# Side-chain changes in a nanobody against HigA

The target is a HigA-family addiction module antidote protein from Enterobacterales.

Target sequence: MRTEGAEPTTVGEMLSEEFLKPLKMSVYELANRMGISYNRTMDILKNKSIIKESESLALSNILNTDAYFWLNLQEHHKNWSDFQTMHLRKKNP

Starting nanobody, numbered sequentially along the chain: QVQLQESGGGLVQPGGSLRLSCAASGFTSKVFAMSWVRQAPGEGREWVSVIFAIRGKTYYDDSVKGRFTIARDNVKNTLYLLMDSLKSDDTAVYYCTTALREEGTFDLHNVWGQGTQVTVSS

The predicted pose of the binder on its target:
């Protein structure tokens, strides 16, 4: 079965597990390179809010990803989340 | 001196399949990730798929999910892109790229291949 049924990786999970941990980059270093506050960086890592286009571009430059990589991840997870919420309500009326 | 050489492109009918290969040589830095990126005439570059070296996890752009498969042969140091169910919108030059990390830094830098043309046309 395709990944449409499984939870896609969040922006925070991708950033922490595939980039920060392997690079041994601290949250402080990431915030500094992004030019945003430590608290905003933690919000992104904990998936507490959506990322802005400017933040996606900053991540792409810092981590040498495609320019839309992070926004696409966010959209994929949101679509999955919306689908799950709609289907849970149908199953448990 | 990492060098990347793509091959396997060509002309194919809609619905057809191709296997792209990217032979990598000359590694002096740790490979962080390997990716396929494509560029159609007159358009910007569009990422297609990535495999991360440490966890081996793969990711795909929505436009190719379910049709393309990225794989790495660590013995041959070769990255593959298996493309099935090709559509005219897949017509592009496909580039292999590797993100490299030098020990002791946080910096990543990309090495790019020369690209291989994929043309999907009846």
């Amino acid at each position: 079965m395709r990944t449409e049924g499984a939870e896609p990786t969040t922006v925070g999970e991708m950033l922490s597990e595939e980039f920060l941990k392997p690079l041994k980059m601290s949250v402080y270093e990431l915030a500094n390179r992004m030019g945003i506050s430590y608290n905003r960086t933690m919000d992104i890592l904990k998936n507490k809010s959506i990322i802005k286009e400017s933040e996606s571009l900053a991540l792409s430059n810092i981590l040498n990803t495609d320019a839309y990589f992070w926004l696409n991840l966010q959209e994929h997870h949101k679509n999955w989340s919306d689908f799950q919420t709609m289907h849970l309500r149908k199953k448990n009326p | 001196q990492v060098q990347l050489q793509e091959s396997g492109g060509g002309l194919v009918q809609p619905g057809g399949s191709l296997r792209l290969s990217c032979a990598a040589s000359g590694f002096t830095s740790k490979v962080f990730a390997m990716s396929w990126v494509r560029q159609a005439p007159g358009e910007g570059r569009e990422w297609v798929s990535v495999i991360f070296a440490i966890r081996g996890k793969t990711y795909y752009d929505d436009s190719v999910k379910g049709r393309f498969t990225i794989a790495r042969d660590n013995v041959k140091n070769t990255l593959y892109l298996l493309m099935d169910s090709l559509k005219s919108d897949d017509t592009a030059v496909y580039y292999c790229t590797t993100a490299l990390r030098e020990e002791g830094t946080f910096d990543l830098h990309n090495v790019w291949g020369q690209g291989t043309q994929v043309t999907v046309s009846s």

All structures and outcomes here are computed predictions of interface quality, untested by experiment.

## Round 1

The binder's Asn110, in CDR3, rests against target Asn64. What does aspartate in place of Asn110 do?

Prediction: Predicted affinity is lower, and the starting design remains the current lead. The variant cannot be placed reliably on the target. Since the shape hardly differs, the negative charge or the missing amide donor may be responsible.

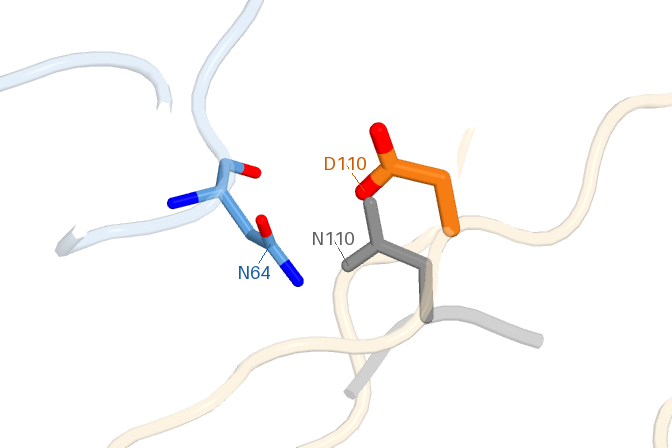
Aspartate in place of Asn110 near target Asn64, with the old side chain gray, the new one orange and target residues blue. Dashes in these pictures mark polar contacts in a single prediction; a bond that most other predictions lack is treated as absent in the text.

## Round 2

Phe106 in CDR3 lies against target Lys24, Met25, Glu29 and Arg33. How does threonine in place of Phe106 compare?

Prediction: It outperforms the start in silico and becomes the current lead. Thr106 still touches Met25 and hydrogen-bonds to Glu29 and Arg33, although binder Ile54 leaves target Pro22. This partly charged patch may suit something less bulky than a ring.

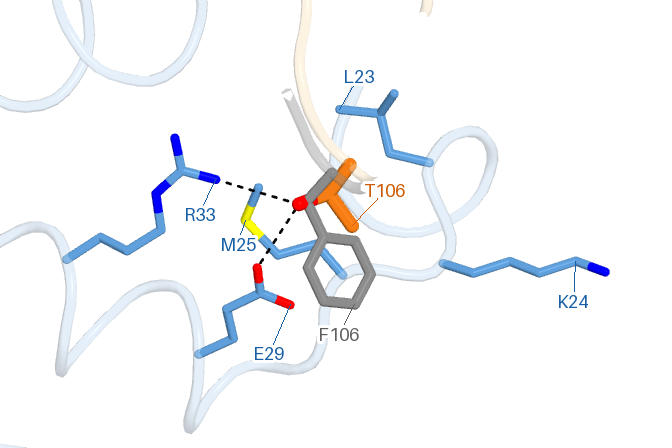
Threonine in place of Phe106, with target Met25, Glu29 and Arg33.

## Round 3

In CDR2, Lys57 grazes target Glu18, while Tyr59 hydrogen-bonds to it and covers target Thr9 and Met14. What follows from threonine in place of Lys57 and asparagine in place of Tyr59?

Prediction: The pair is predicted to be harmless, but is not kept. Thr57 hydrogen-bonds to Glu18, and Asn59 touches only Met14. The new bond may offset the lost tyrosine contacts.

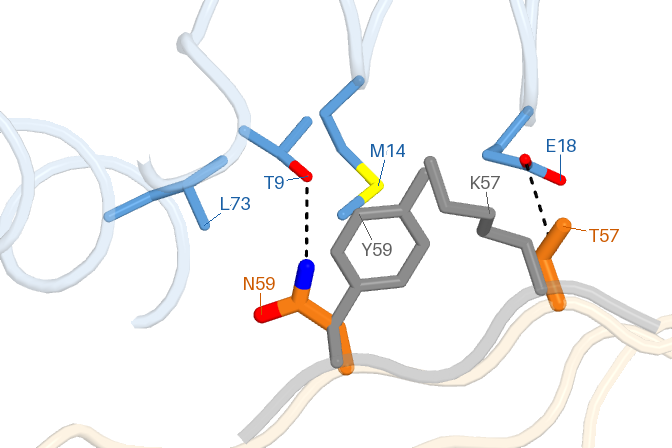
Threonine in place of Lys57 and asparagine in place of Tyr59, with target Thr9, Met14 and Glu18.

## Round 4

Leu108 in CDR3 nestles among target Leu23, Leu63 and Asn64, its backbone hydrogen-bonded to Asn64. How does asparagine in place of Leu108 fare?

Prediction: The predicted loss is large, so leucine stays. No dependable binding arrangement emerges. A polar amide is probably a poor partner for the target's leucines, despite its similar size.

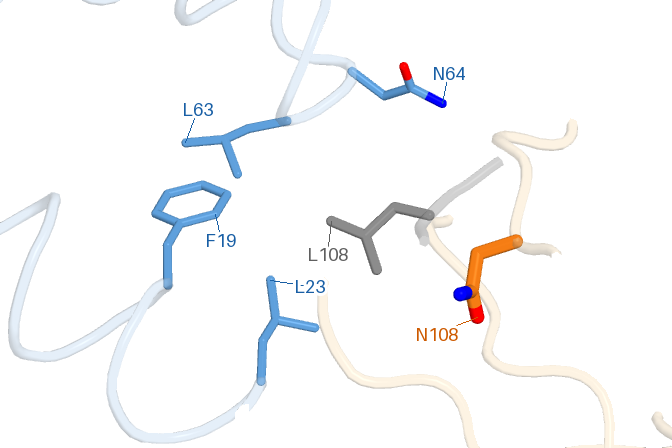
Asparagine in place of Leu108, overlaid on the earlier pose, with target Leu23, Leu63 and Asn64.

## Round 5

Phe32 in CDR1 contacts target Phe19, Pro22 and Leu23. What happens with proline in place of Phe32?

Prediction: Predicted affinity is much lower, and the change is dropped. The binder's placement becomes uncertain. Proline likely leaves this hydrophobic stretch of helix poorly covered and may also distort CDR1.

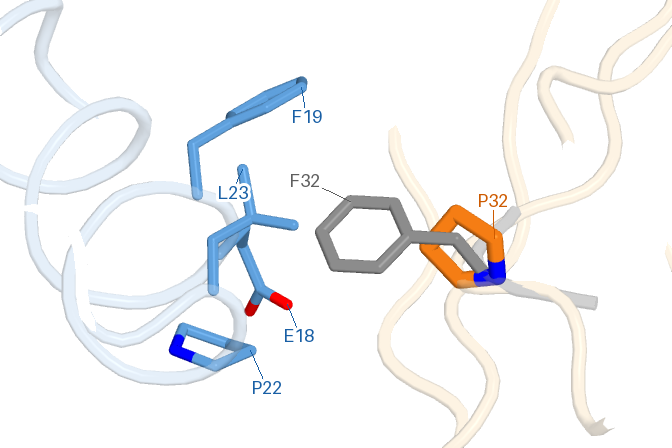
Proline in place of Phe32, overlaid on the earlier pose, with target Phe19, Pro22 and Leu23.

## Round 6

Binder Lys57 only brushes target Glu18, as Arg101 in CDR3 does target Pro22. What comes of asparagine in place of Lys57 and glutamine in place of Arg101?

Prediction: Together they bring a predicted gain, and both are carried forward. Asn57 sits against Glu18 and hydrogen-bonds to it, while Gln101 meets target Leu23. The shorter, neutral amides seem to settle more closely, though their contributions cannot be separated.

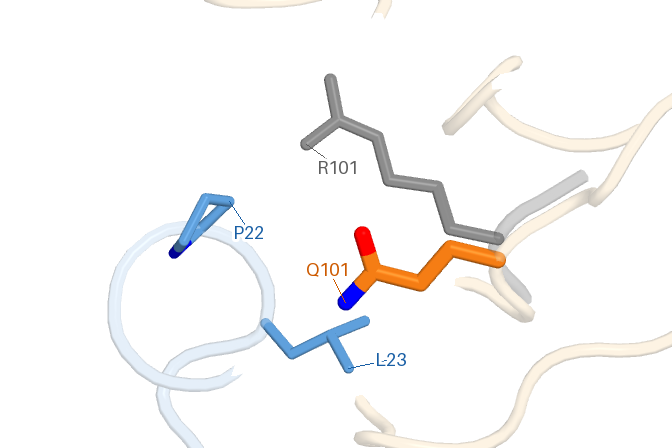
Glutamine in place of Arg101, with target Pro22 and Leu23.

## Round 7

Ala33 in CDR1 has no lasting contact with the target. What is the effect of methionine in place of Ala33?

Prediction: The change is predicted to be helpful and joins the current lead. Met33 reaches target Phe19 and Thr65, and binder Asn110 gains a hydrogen bond to target Asn64. The flexible, nonpolar chain probably fills space that alanine leaves empty.

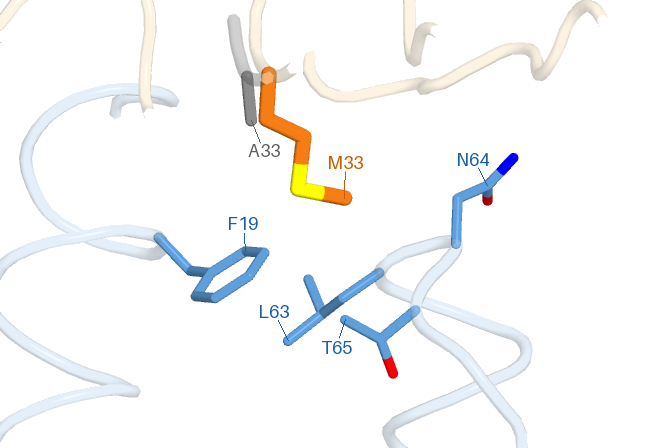
Methionine in place of Ala33, with target Phe19, Asn64 and Thr65.

## Round 8

Arg55 in CDR2 forms a salt bridge with target Glu17. How does the design respond to proline in place of Arg55?

Prediction: It underperforms in silico, leaving the current lead unchanged. Pro55 makes no consistent contact. Proline cannot donate a hydrogen bond to the nearby glutamates, and its rigidity may strain the loop.

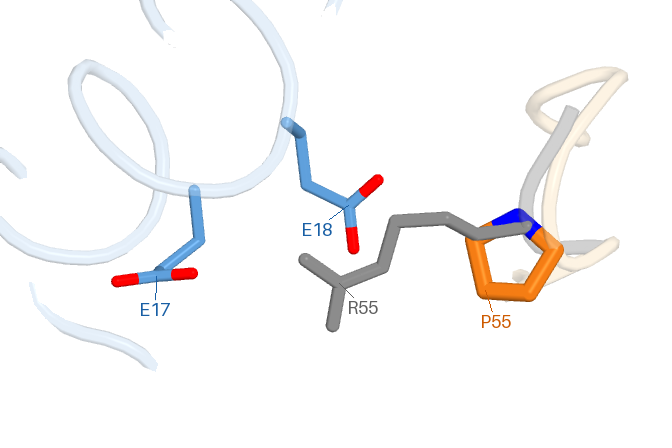
Proline in place of Arg55, with target Glu17 and Glu18.

## Round 9

Binder Arg55 pairs with target Glu17, while binder Thr106 touches target Met25 and hydrogen-bonds to target Glu29. What about serine in place of Arg55 with methionine in place of Thr106?

Prediction: Predicted affinity is higher, making this the current lead. Ser55 hydrogen-bonds to target Glu18, and Met106 lies along Met25 and Glu29 without threonine's hydrogen bond. The serine bond, better nonpolar packing or both may outweigh what is given up.

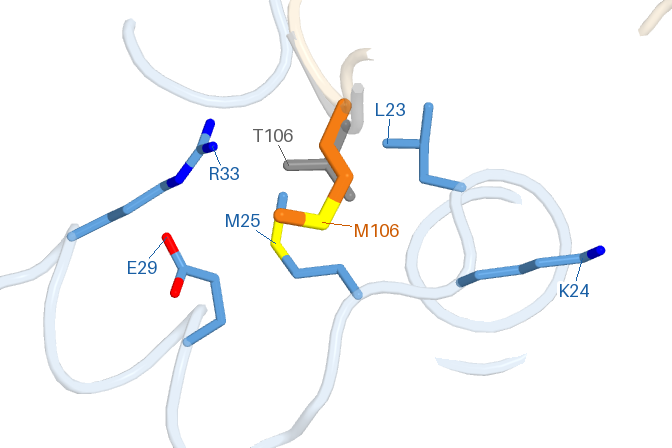
Methionine in place of Thr106, with target Met25 and Glu29.

## Round 10

Binder Met33 touches target Phe19, and binder Ser55 hydrogen-bonds to target Glu18. What results from tryptophan in place of Met33 and glutamine in place of Ser55?

Prediction: A large predicted loss rules out the pair. Trp33 contacts target Phe19, Asn64 and Thr65. Gln55 lies against target Glu17 and Glu18, hydrogen-bonding to Glu13 and, through its backbone, Glu18. However, binder Leu108 loses target Leu23, so the bulky indole may disturb neighboring packing.

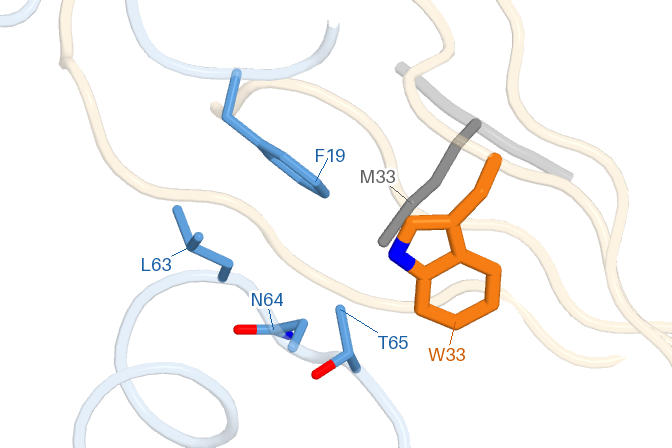
Tryptophan in place of Met33, with target Phe19, Asn64 and Thr65.

## Round 11

Phe52 in CDR2 presses against target Met14, Glu18 and Phe19. How does isoleucine in place of Phe52 perform?

Prediction: It underperforms badly in silico, and phenylalanine stays. Ile52 reaches only Glu18. Binder Val50, Asp61 and Lys65 gain contacts, while binder Tyr59, Asp62 and Asn110 lose some. Hydrophobicity alone seems insufficient without the ring's reach and flat face.

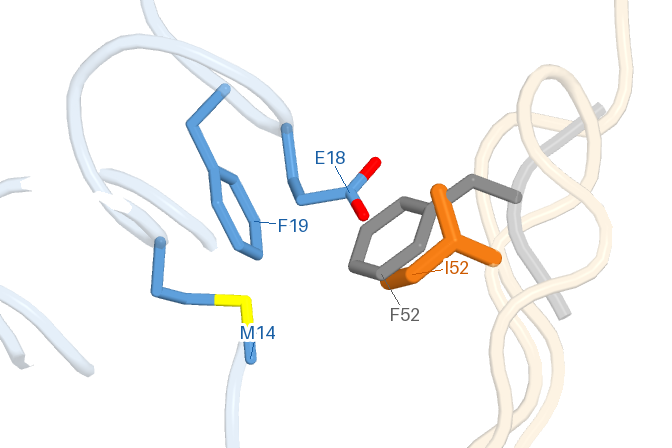
Isoleucine in place of Phe52, with target Met14, Glu18 and Phe19.

## Round 12

Binder Ser55 and Tyr59 both hydrogen-bond to target Glu18, and the tyrosine also covers target Thr9 and Met14. What do asparagine in place of Ser55 and aspartate in place of Tyr59 do?

Prediction: They are predicted to be very harmful together and are discarded. The modelled complex is too uncertain to assign contacts. Losing the ring and bringing a negative charge near Glu18 could contribute, as could Asn55.

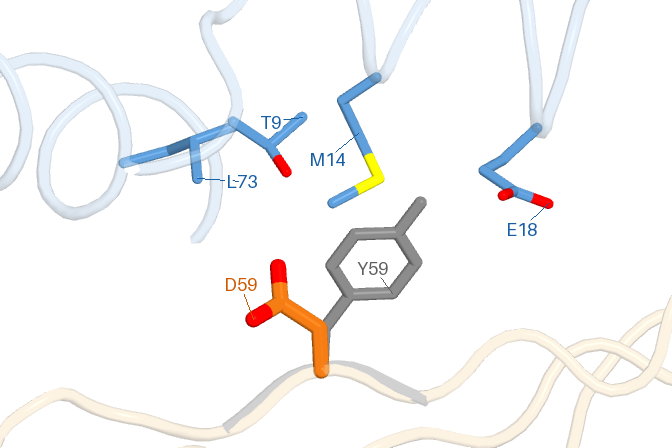
Aspartate in place of Tyr59, overlaid on the earlier pose, with target Thr9, Met14 and Glu18.

## Round 13

The binder's Phe32 spans target Phe19, Pro22 and Leu23. How does methionine in place of Phe32 compare?

Prediction: Predicted affinity is lower, so the current lead stands. Met32 keeps Pro22 and Leu23 but loses Phe19, suggesting that contact between the aromatic rings matters.

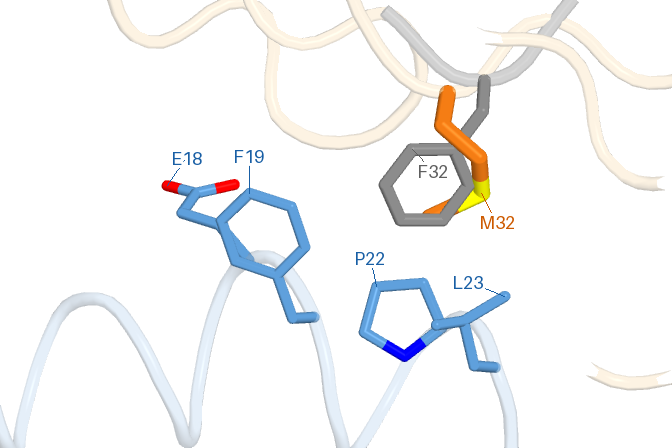
Methionine in place of Phe32, with target Phe19, Pro22 and Leu23.

## Round 14

Binder Met33 meets target Phe19, while binder Ser55 bonds to target Glu18. What follows from glycine in place of Met33 and arginine in place of Ser55?

Prediction: The predicted loss is large, and neither is kept. Gly33 has no stable contact, Arg55 forms a salt bridge with target Glu13, and the binder shifts. Its Phe52 gains target Phe69 and its Ile54 gains Glu18, but its Asn57 and Tyr59 lose their hydrogen bonds to Glu18. Emptying the space beside Phe19 and disrupting those bonds may both be costly.

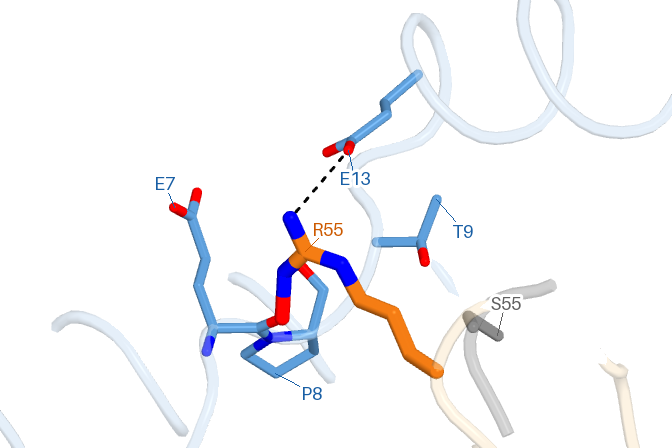
Arginine in place of Ser55, with the old binder overlaid on the new pose, near target Thr9 and Glu13.

## Round 15

Binder Phe52 contacts target Met14, Glu18 and Phe19, and binder Asn110 rests on target Asn64, hydrogen-bonding to its backbone. What happens with lysine in place of Phe52 and serine in place of Asn110?

Prediction: Predicted affinity is far lower, and the pair is set aside. Lys52 touches Glu18 and bonds to its backbone but misses Met14 and Phe19, while Ser110 makes only a hydrogen bond to Asn64. As in round 11, the missing ring is a likely cause, though serine may share the blame.

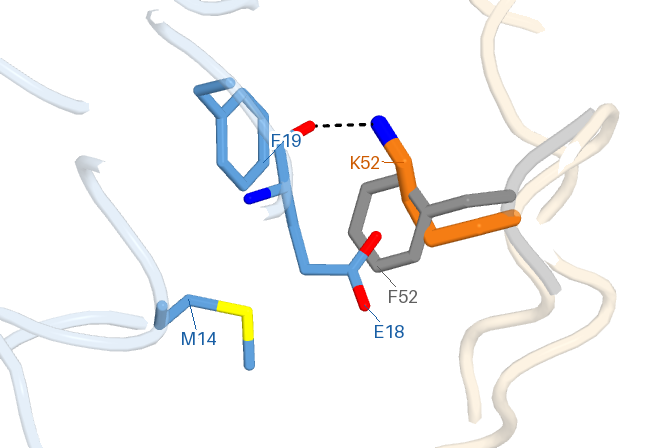
Lysine in place of Phe52, with target Met14, Glu18 and Phe19.

## Round 16

In CDR2, Ile54 leans on target Pro22, and Tyr59 engages target Thr9, Met14 and Glu18. How do aspartate in place of Ile54 and aspartate in place of Tyr59 fare?

Prediction: The variant underperforms in silico and is not adopted. Asp54 scarcely reaches Pro22, and Asp59 retains only Met14. Reduced packing and repulsion from the acidic helix are plausible causes. The contacts do not explain why the predicted loss is milder than in round 12.

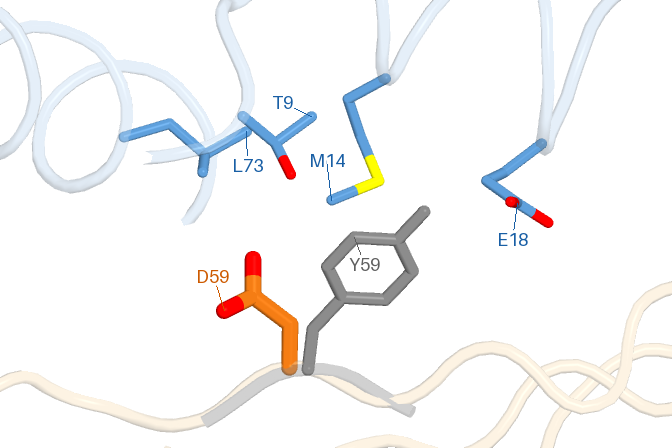
Aspartate in place of Tyr59, with target Thr9, Met14 and Glu18.

## Round 17

Binder Phe52 sits on target Met14, Glu18 and Phe19, while His109 in CDR3 just skims target Asn64. What comes of arginine in place of Phe52 and serine in place of His109?

Prediction: The combination is predicted to be very harmful, and the current lead is retained. No trustworthy placement is found. A charged group probably suits Met14 and Phe19 poorly, although Ser109 is not tested alone.

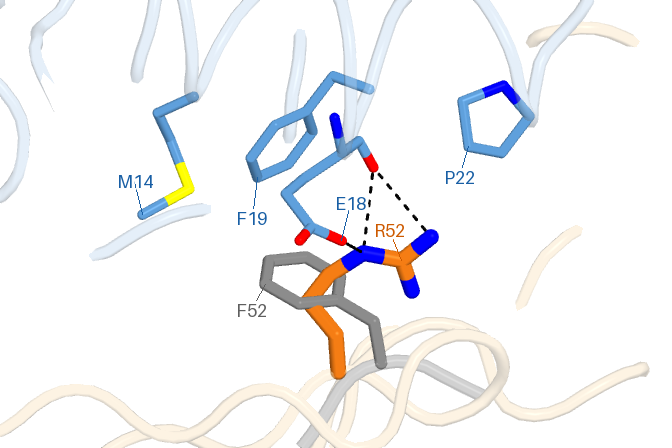
Arginine in place of Phe52, with target Met14, Glu18 and Phe19.

## What this target wants from a binder

The best design overall comes from round 9, with much higher predicted affinity than the start. It carries Met33, Ser55, Asn57, Gln101 and Met106, and its interface is modelled with confidence.

Final sequence: QVQLQESGGGLVQPGGSLRLSCAASGFTSKVFMMSWVRQAPGEGREWVSVIFAISGNTYYDDSVKGRFTIARDNVKNTLYLLMDSLKSDDTAVYYCTTALQEEGTMDLHNVWGQGTQVTVSS

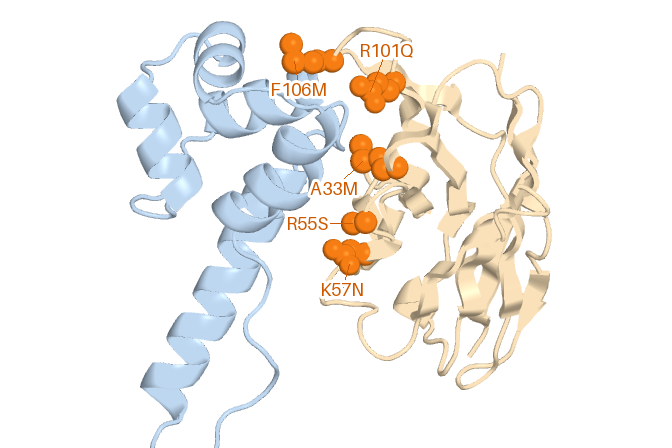
The final complex, with the target pale blue, the binder pale orange and side chains that differ from the start as orange spheres.

The predictions favor a hydrophobic center over target Met14, Phe19, Pro22, Leu23 and Leu63. The binder supplies it with aromatic rings at 32 and 52, leucine at 108 and methionine at 33, each supported by a change made alone.

Around that center, they favor neutral hydrogen-bond donors: Ser55, Asn57 and Tyr59 toward target Glu18, and Asn110 toward target Asn64. Binder Ile54 and Gln101 add packing, and position 106 does better with threonine or methionine than with phenylalanine, though much of this evidence comes from paired changes. Binder Trp47, Asp62 and Asp107 contact target Phe69, His76 and Arg33 respectively, but are never varied.

The predictions argue against proline at 32 or 55, losing the ring at 52, asparagine at 108 and aspartate at 110. Less directly, they also disfavor glycine or tryptophan at 33 and negative charge at 54 or 59.